The target was an XRE-family helix-turn-helix DNA-binding transcriptional regulator from Nocardiaceae.

Target sequence: MHTTVRTHTLARMSKAPEIKIHHRMRIAREEAGFEQGQLAELVGVSRNTISAAEKGRTAPRRILINAWAVACDVPVDWLITGETQT

Starting nanobody, numbered sequentially along the chain: QVQLQESGGGSVQPGGSLTLSCAASGYTFSSYPAGWFRQAPGKENEGVAAISRSGVSTTYADSVKGRFTISRDNAKDTVYLRMNSLKPEDTAIYYCASYGFNFLTGTVNSYWGQGTQVTVSS

The two are predicted to dock like this:
Amino acid sequence: MHTTVRTHTLARMSKAPEIKIHHRMRIAREEAGFEQGQLAELVGVSRNTISAAEKGRTAPRRILINAWAVACDVPVDWLITGETQT
Amino acid sequence: QVQLQESGGGSVQPGGSLTLSCAASGYTFSSYPAGWFRQAPGKENEGVAAISRSGVSTTYADSVKGRFTISRDNAKDTVYLRMNSLKPEDTAIYYCASYGFNFLTGTVNSYWGQGTQVTVSS
């Protein structure tokens, strides 16, 4: 059992996918411990609206982003940009 | 068993300030977001402000941005609404809400208090 030329697979073009707002929205919900239906109730939208936003099928409006951040206890700036602010 | 009790309402002249308080009991207040909504006579509920359980996120209705500040003290199980630059159109009964508060519609799905009257006479 020896190391071999694994560098060939590492040399292929690898591009880490960009983490987007819909990924952070799902992370926020899961870290807060909510099912999609529970978050839908807290935010005041349908479960399908939560699901579509998390899958990137819809661009969330700012009022939805704000309500999501409050419900899940995350900074709104992190949700929008992925960066923490002071 | 669950109770939300608002206080701090009253009458004030335009441009004045008031701070509302809402004391919570009968549940784990610090685990849930909290907020304020208001209802003027003959009008539908309007969501005013909401704050996340740790306070890291807040949101406000456009009509009160820059004038009102929501805050909470989880050690006292209390949420506050500091209202500055009050206008006659802020006249309403103000209710606090927790768990199931729907800021988008101003609808409360679980618990709210009895309300406190704010009157801004022009």

All statements about binding here rest on computed assessments of predicted structures, and nothing was measured.

The first variant carried F103R in the nanobody's CDR3, and predicted affinity fell sharply. Phe103 had made no consistent contact, yet with arginine the complex could not be modelled reliably. Its neighbour Leu104 lay against target Val43, Ile63 and Ala67, so a charge may have been unwelcome beside this nonpolar patch.

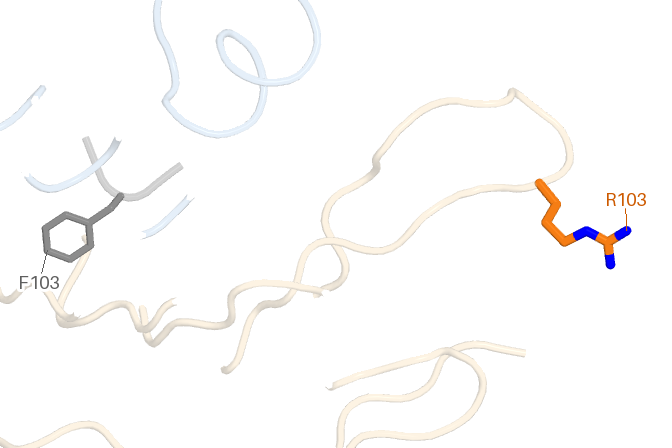
F103R is overlaid on the earlier pose, with the old side chain gray and the new one orange; target residues, blue elsewhere, are too distant to appear. Here and below, any dashes link polar atoms that lie close in one sampled model; the text goes by what most predictions agree on, which may be fewer bonds.

With Y99R/F103Y, both in CDR3, predicted affinity rose, and this variant became the best design so far. Neither tyrosine nor arginine at position 99 engaged the target steadily, whereas Tyr103 gained packing against target Ile63. An aromatic ring meeting an aliphatic side chain was a plausible source of the gain, but the two substitutions were not tested separately.

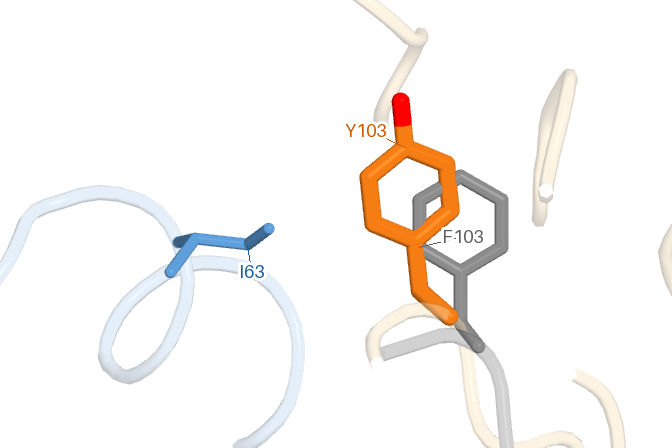
F103Y is shown with target Ile63.

Combining substitutions in CDR2 and CDR3, R53H/L104S brought a steep fall in predicted affinity. Arg53 had formed a salt bridge with target Asp73, and Leu104 had rested on target Ile63; the variant had no dependable pose. Histidine is mostly uncharged and serine offers little nonpolar surface, so either could have been responsible.

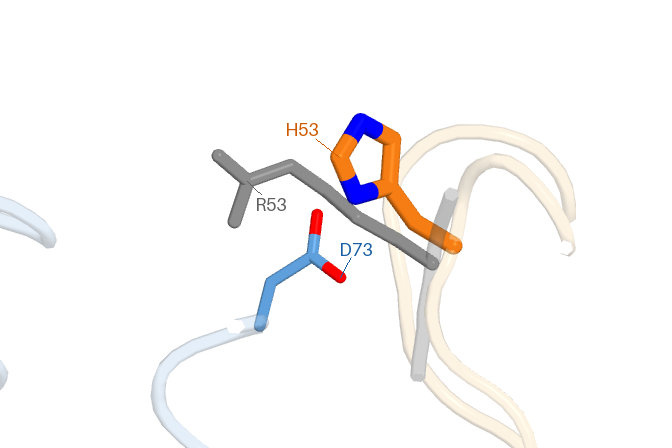
R53H is shown with target Asp73.

Predicted affinity fell with V56G in CDR2. Valine had covered target Asp73, Val74 and Pro75, while glycine only grazed Asp73. Binder Ser54 also lost its backbone hydrogen bond to Asp73, and Ser57 its packing against target Ala69 and Val70, suggesting that valine helped to seat its neighbours as well.

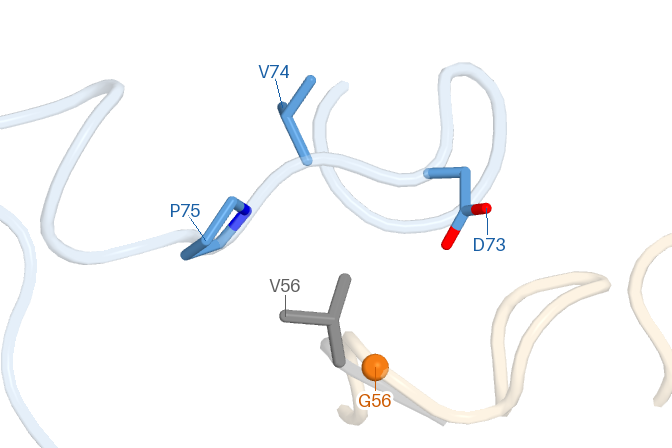
V56G is shown with target Asp73, Val74 and Pro75.

The CDR3 substitution N102D lowered predicted affinity. Asparagine and aspartate both brushed target Leu42, Val43 and Gly44, so the contacts did not explain the difference. A negative charge may have been less suitable than a neutral amide beside this uncharged stretch.

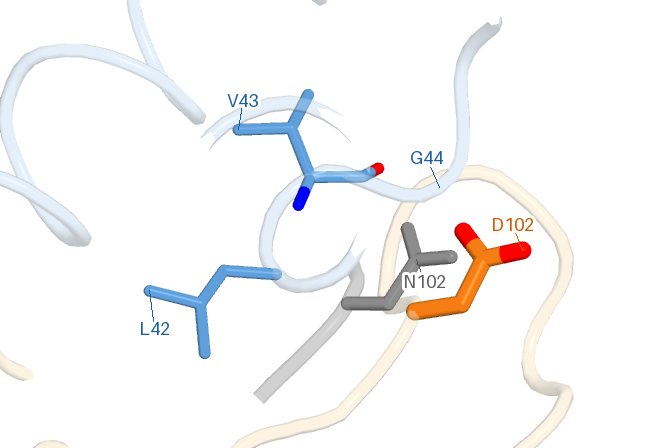
N102D is shown with target Leu42, Val43 and Gly44.

When CDR2 received S52H/G55N, predicted affinity fell far. Ser52 had fitted against target Val70 and Asp73 and hydrogen-bonded to the latter, which Gly55 touched only lightly. No reliable binding mode emerged for the variant. Both replacements added bulk near the aspartate, making crowding a possible cause.

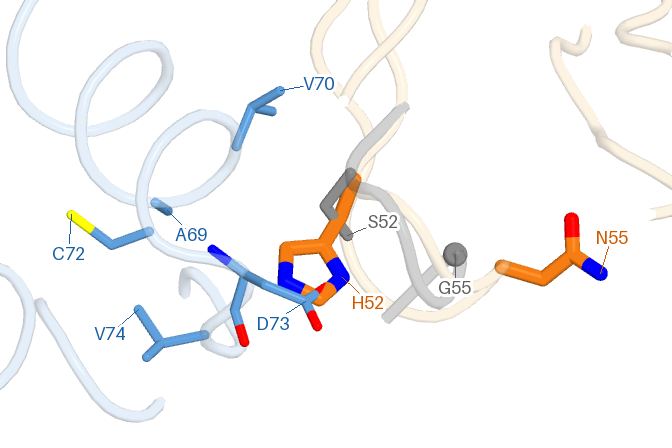
S52H/G55N is overlaid on the earlier pose near target Val70, Cys72 and Asp73.

S52N, made alone, caused a large fall in predicted affinity. The nanobody could no longer be placed with confidence, even though asparagine can also donate hydrogen bonds. The bond from Ser52 to target Asp73 probably depended on a side chain short enough to fit beside target Val70.

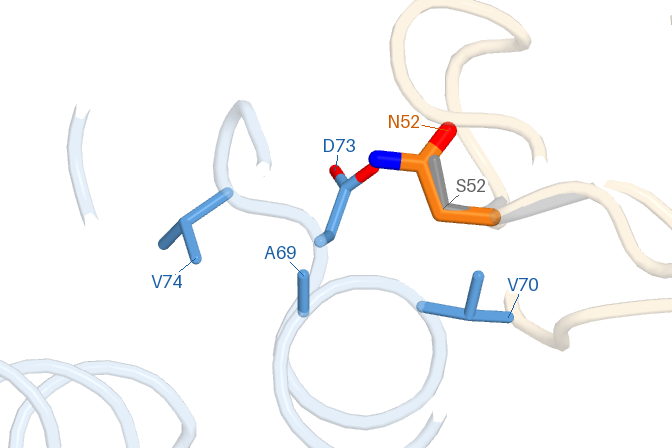
S52N is overlaid on the earlier pose near target Ala69, Val70, Asp73 and Val74.

At the same position, S52W sent predicted affinity sharply down. Serine's hydroxyl gave way to a bulky indole, and no convincing complex was obtained. Extra nonpolar surface apparently had no value where the binder already approached target Val70 and Asp73 so closely.

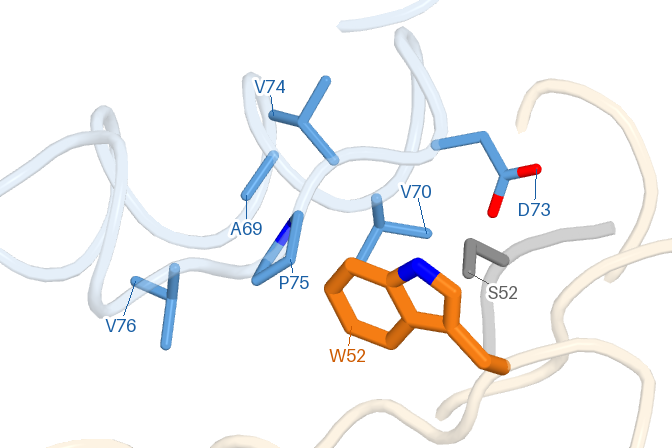
S52W is shown with target Ala69, Val70 and Asp73 through Val76.

For the CDR2 pair R53T/S57A, predicted affinity fell. Thr53 hydrogen-bonded to target Asp73 in place of the salt bridge. Ala57 still lay against target Ala69 and Val70 but, lacking a hydroxyl, lost serine's bond to the backbone of target Val74. Binder Tyr103 gained packing with target Ala67 and Val70, seemingly too little to offset the polar losses.

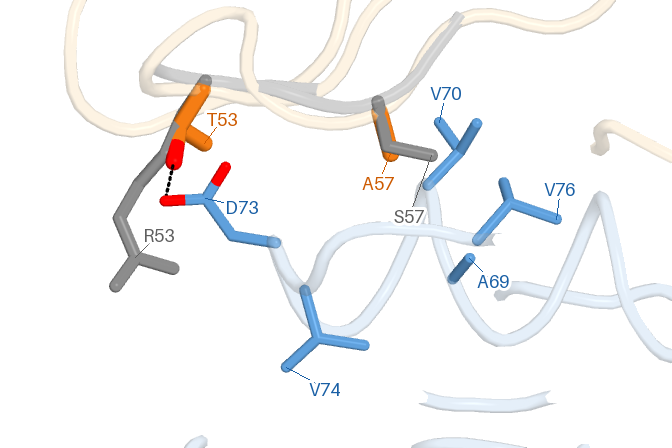
R53T/S57A is shown with target Ala69, Val70, Asp73 and Val74.

In CDR1, P33G produced a steep drop in predicted affinity. Pro33 had only skimmed target Val70, so lost contact hardly explained why the variant lacked a trustworthy pose. Proline restricts the backbone and glycine frees it, and the loop may have become too mobile.

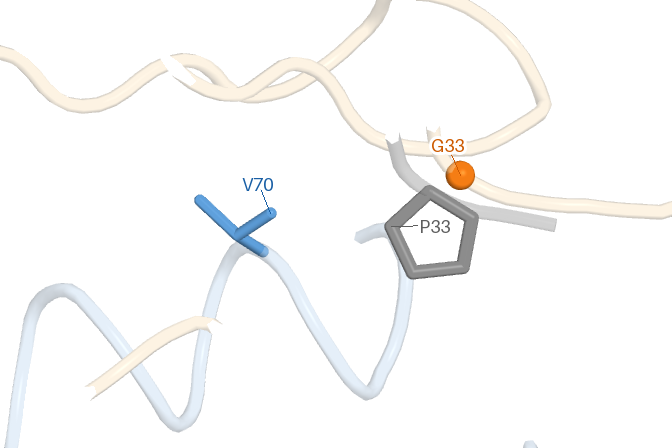
P33G is shown with target Val70.

The variant S52F/T59M altered CDR2 twice, and its predicted affinity fell heavily. Thr59 had hydrogen-bonded to target Asn66 and packed against both that residue and Val70. The substitutions removed its hydroxyl along with that of Ser52, leaving the binding mode unresolved. Given the other results at position 52, phenylalanine could have sufficed, and the effect of methionine remained unknown.

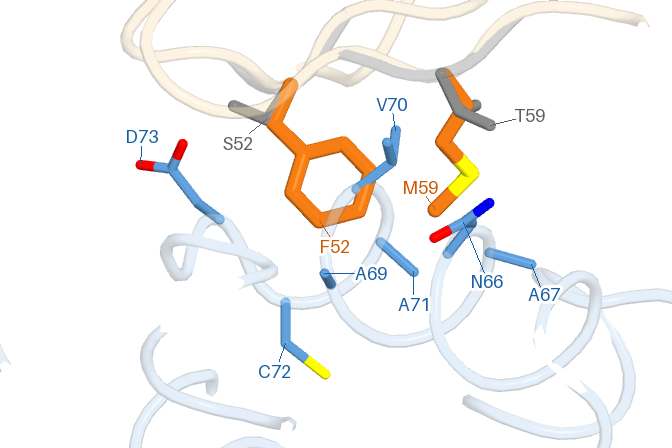
S52F/T59M is overlaid on the earlier pose near target Asn66, Val70 and Asp73.

A large fall in predicted affinity followed N102V in CDR3. Asparagine's light contacts with target Leu42, Val43 and Gly44 were replaced by a glancing one with Val70. Binder Phe101 and Tyr103 gained packing on target Leu42 and Ala67, respectively, while Thr59 lost its packing on target Val70 and Leu104 on Ile63. These scattered changes suggested that the branched side chain had shifted how the nanobody sat.

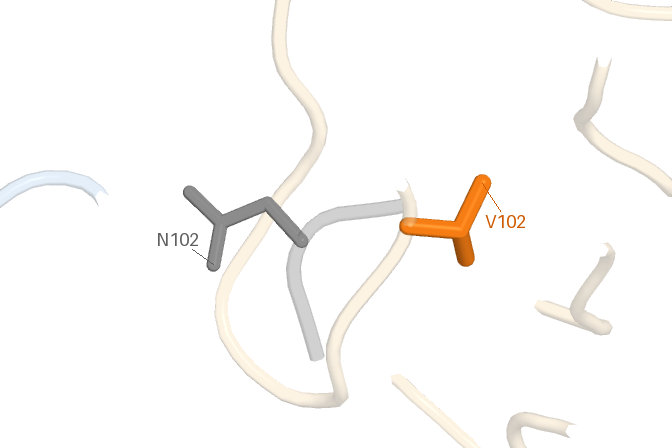
N102V is shown with the earlier binder overlaid on the new pose and no target residue near enough to draw.

S57T/F101L, spanning CDR2 and CDR3, reduced predicted affinity. Thr57 kept serine's contacts, and Leu101 formed a backbone-to-backbone hydrogen bond with target Leu42, which phenylalanine had scarcely reached. Binder Val56, however, no longer packed against target Pro75. Threonine's extra methyl group may have disturbed its neighbour, although a cost from removing the aromatic ring could not be excluded.

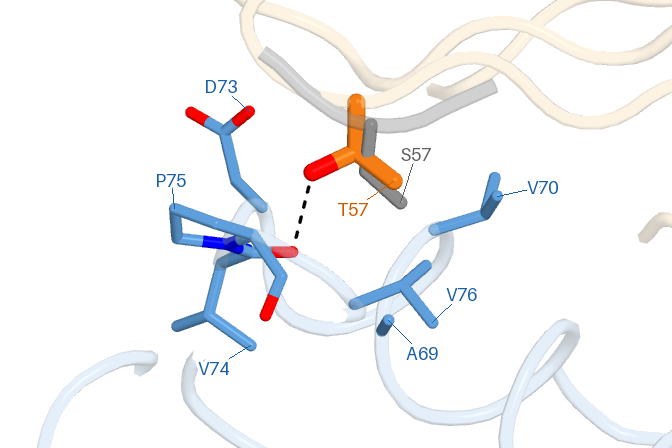
S57T is shown with target Ala69, Val70, Val74 and Pro75.

Predicted affinity dropped steeply with R53G/Y103V. Gly53 offered target Asp73 a backbone hydrogen bond in place of arginine's packing and salt bridge, and Val103 did not maintain tyrosine's contact with target Ile63. CDR2 and CDR3 thus both lost interactions, and their shares of the fall could not be separated.

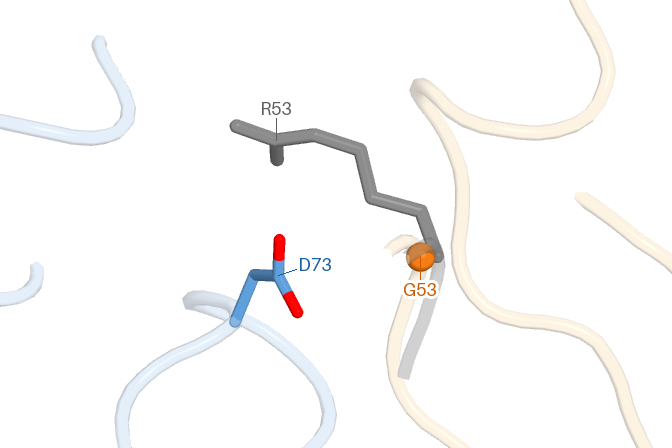
R53G is shown with target Asp73.

On its own, R53Y made predicted affinity fall sharply. Tyrosine could not reproduce the salt bridge to target Asp73, and the variant found no credible placement. Since tyrosine is large and can donate a hydrogen bond, arginine's advantage probably lay in its charge and flexible reach.

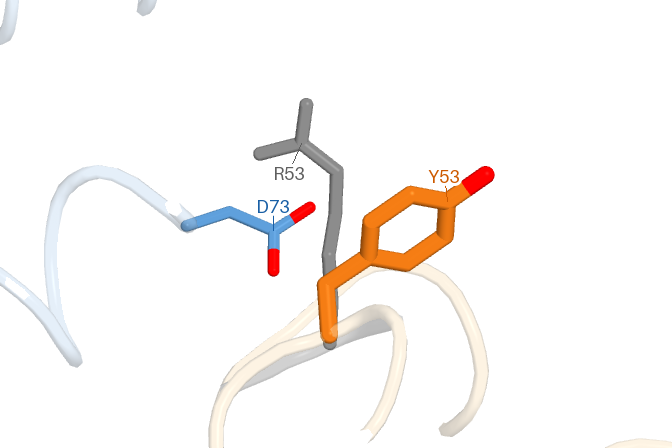
R53Y is overlaid on the earlier pose near target Asp73.

The CDR3 pair N102S/Y103F left predicted affinity essentially unchanged and was not carried forward. Ser102 kept asparagine's faint contacts and added one with target Glu41. Phe103 gave up target Ile63 and brushed Leu42 and Val43, while binder Leu104 gained packing against target Ala67. The tyrosine hydroxyl appeared dispensable, at least alongside Ser102.

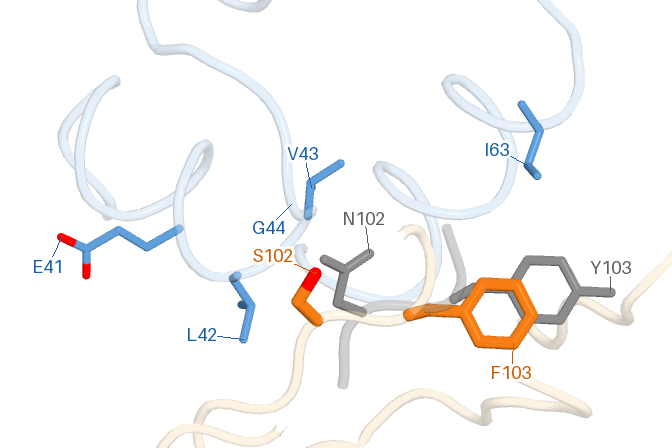
N102S/Y103F is shown with target Glu41 through Gly44 and Ile63.

With V56K in CDR2, predicted affinity fell. Lysine retained packing against target Asp73 and Pro75 but lost Val74, and it formed no salt bridge despite the nearby aspartate. Together with the glycine result, this suggested that a compact nonpolar side chain suited this target loop.

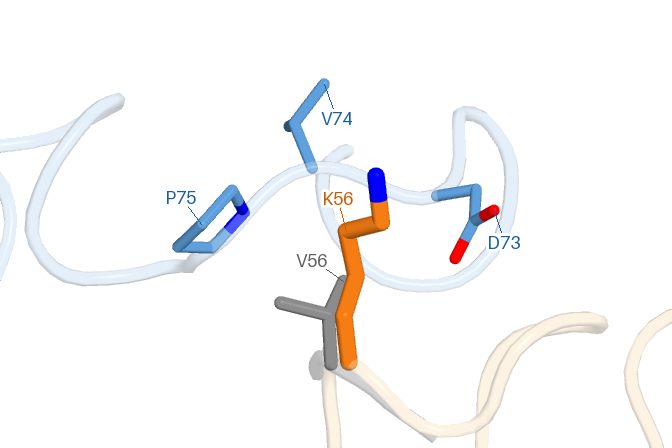
V56K is shown with target Asp73, Val74 and Pro75.

With P33S in CDR1, predicted affinity rose, making this the best design so far. Serine, like proline, only grazed target Val70, and the contact changes lay elsewhere. Binder Arg99 now hydrogen-bonded to the backbone of target Glu41 and Leu42 and packed against Leu42. Binder Ser57, Thr59 and Leu104 lost packing with target Ala69, Val70 and Ile63, respectively. Serine may have let the loops resettle without the excessive freedom of glycine.

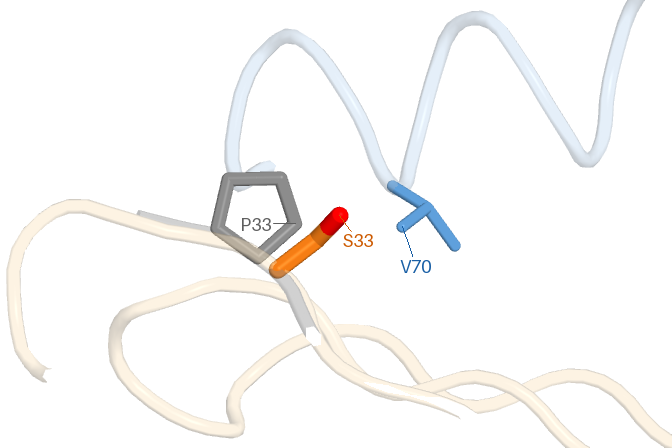
P33S is shown with target Val70.

The best design overall combined P33S/Y99R/F103Y. Its predicted affinity was far above that of the starting nanobody, and its interface was modelled with moderate confidence.

Final sequence: QVQLQESGGGSVQPGGSLTLSCAASGYTFSSYSAGWFRQAPGKENEGVAAISRSGVSTTYADSVKGRFTISRDNAKDTVYLRMNSLKPEDTAIYYCASRGFNYLTGTVNSYWGQGTQVTVSS

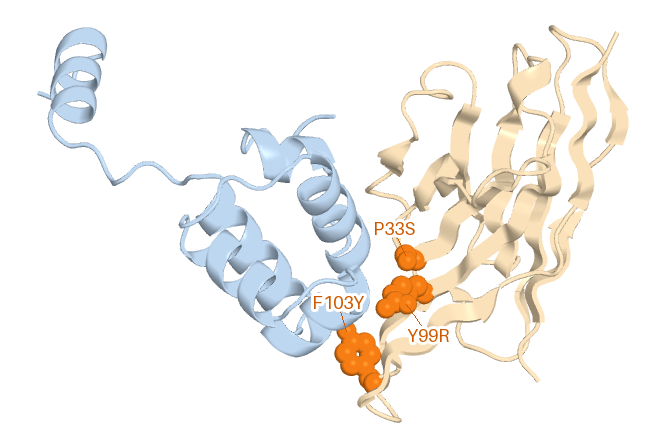
The final complex is shown with the target pale blue, the binder pale orange and the side chains of P33S/Y99R/F103Y as orange spheres.

The predictions favored a binder whose CDR2 surrounded target Asp73, with a small hydrogen-bonding serine at 52, a positively charged arginine at 53 and further hydrogen bonds from Ser54, which was never varied. Beside these, compact Val56 covered the target loop through Pro75, Ser57 bonded to the backbone of target Val74, and Thr59 rested on target Asn66. Single substitutions supported the preferences at 52, 53 and 56, whereas 57 and 59 were changed only in pairs.

In the favored CDR3 arrangement, the long side chain of Arg99 and nonpolar Val108 lay by target Glu41 and Leu42, and aromatic Phe101 met target Phe34 and Gln38. The better-predicted designs also had serine at binder position 33, a small neutral polar residue at 102 and an aromatic ring at 103, although these made little direct contact in the final model. The predictions argued against enlarging residue 52, removing the charge at 53, and placing glycine at 33 or 56, lysine at 56, aspartate or valine at 102, or arginine at 103.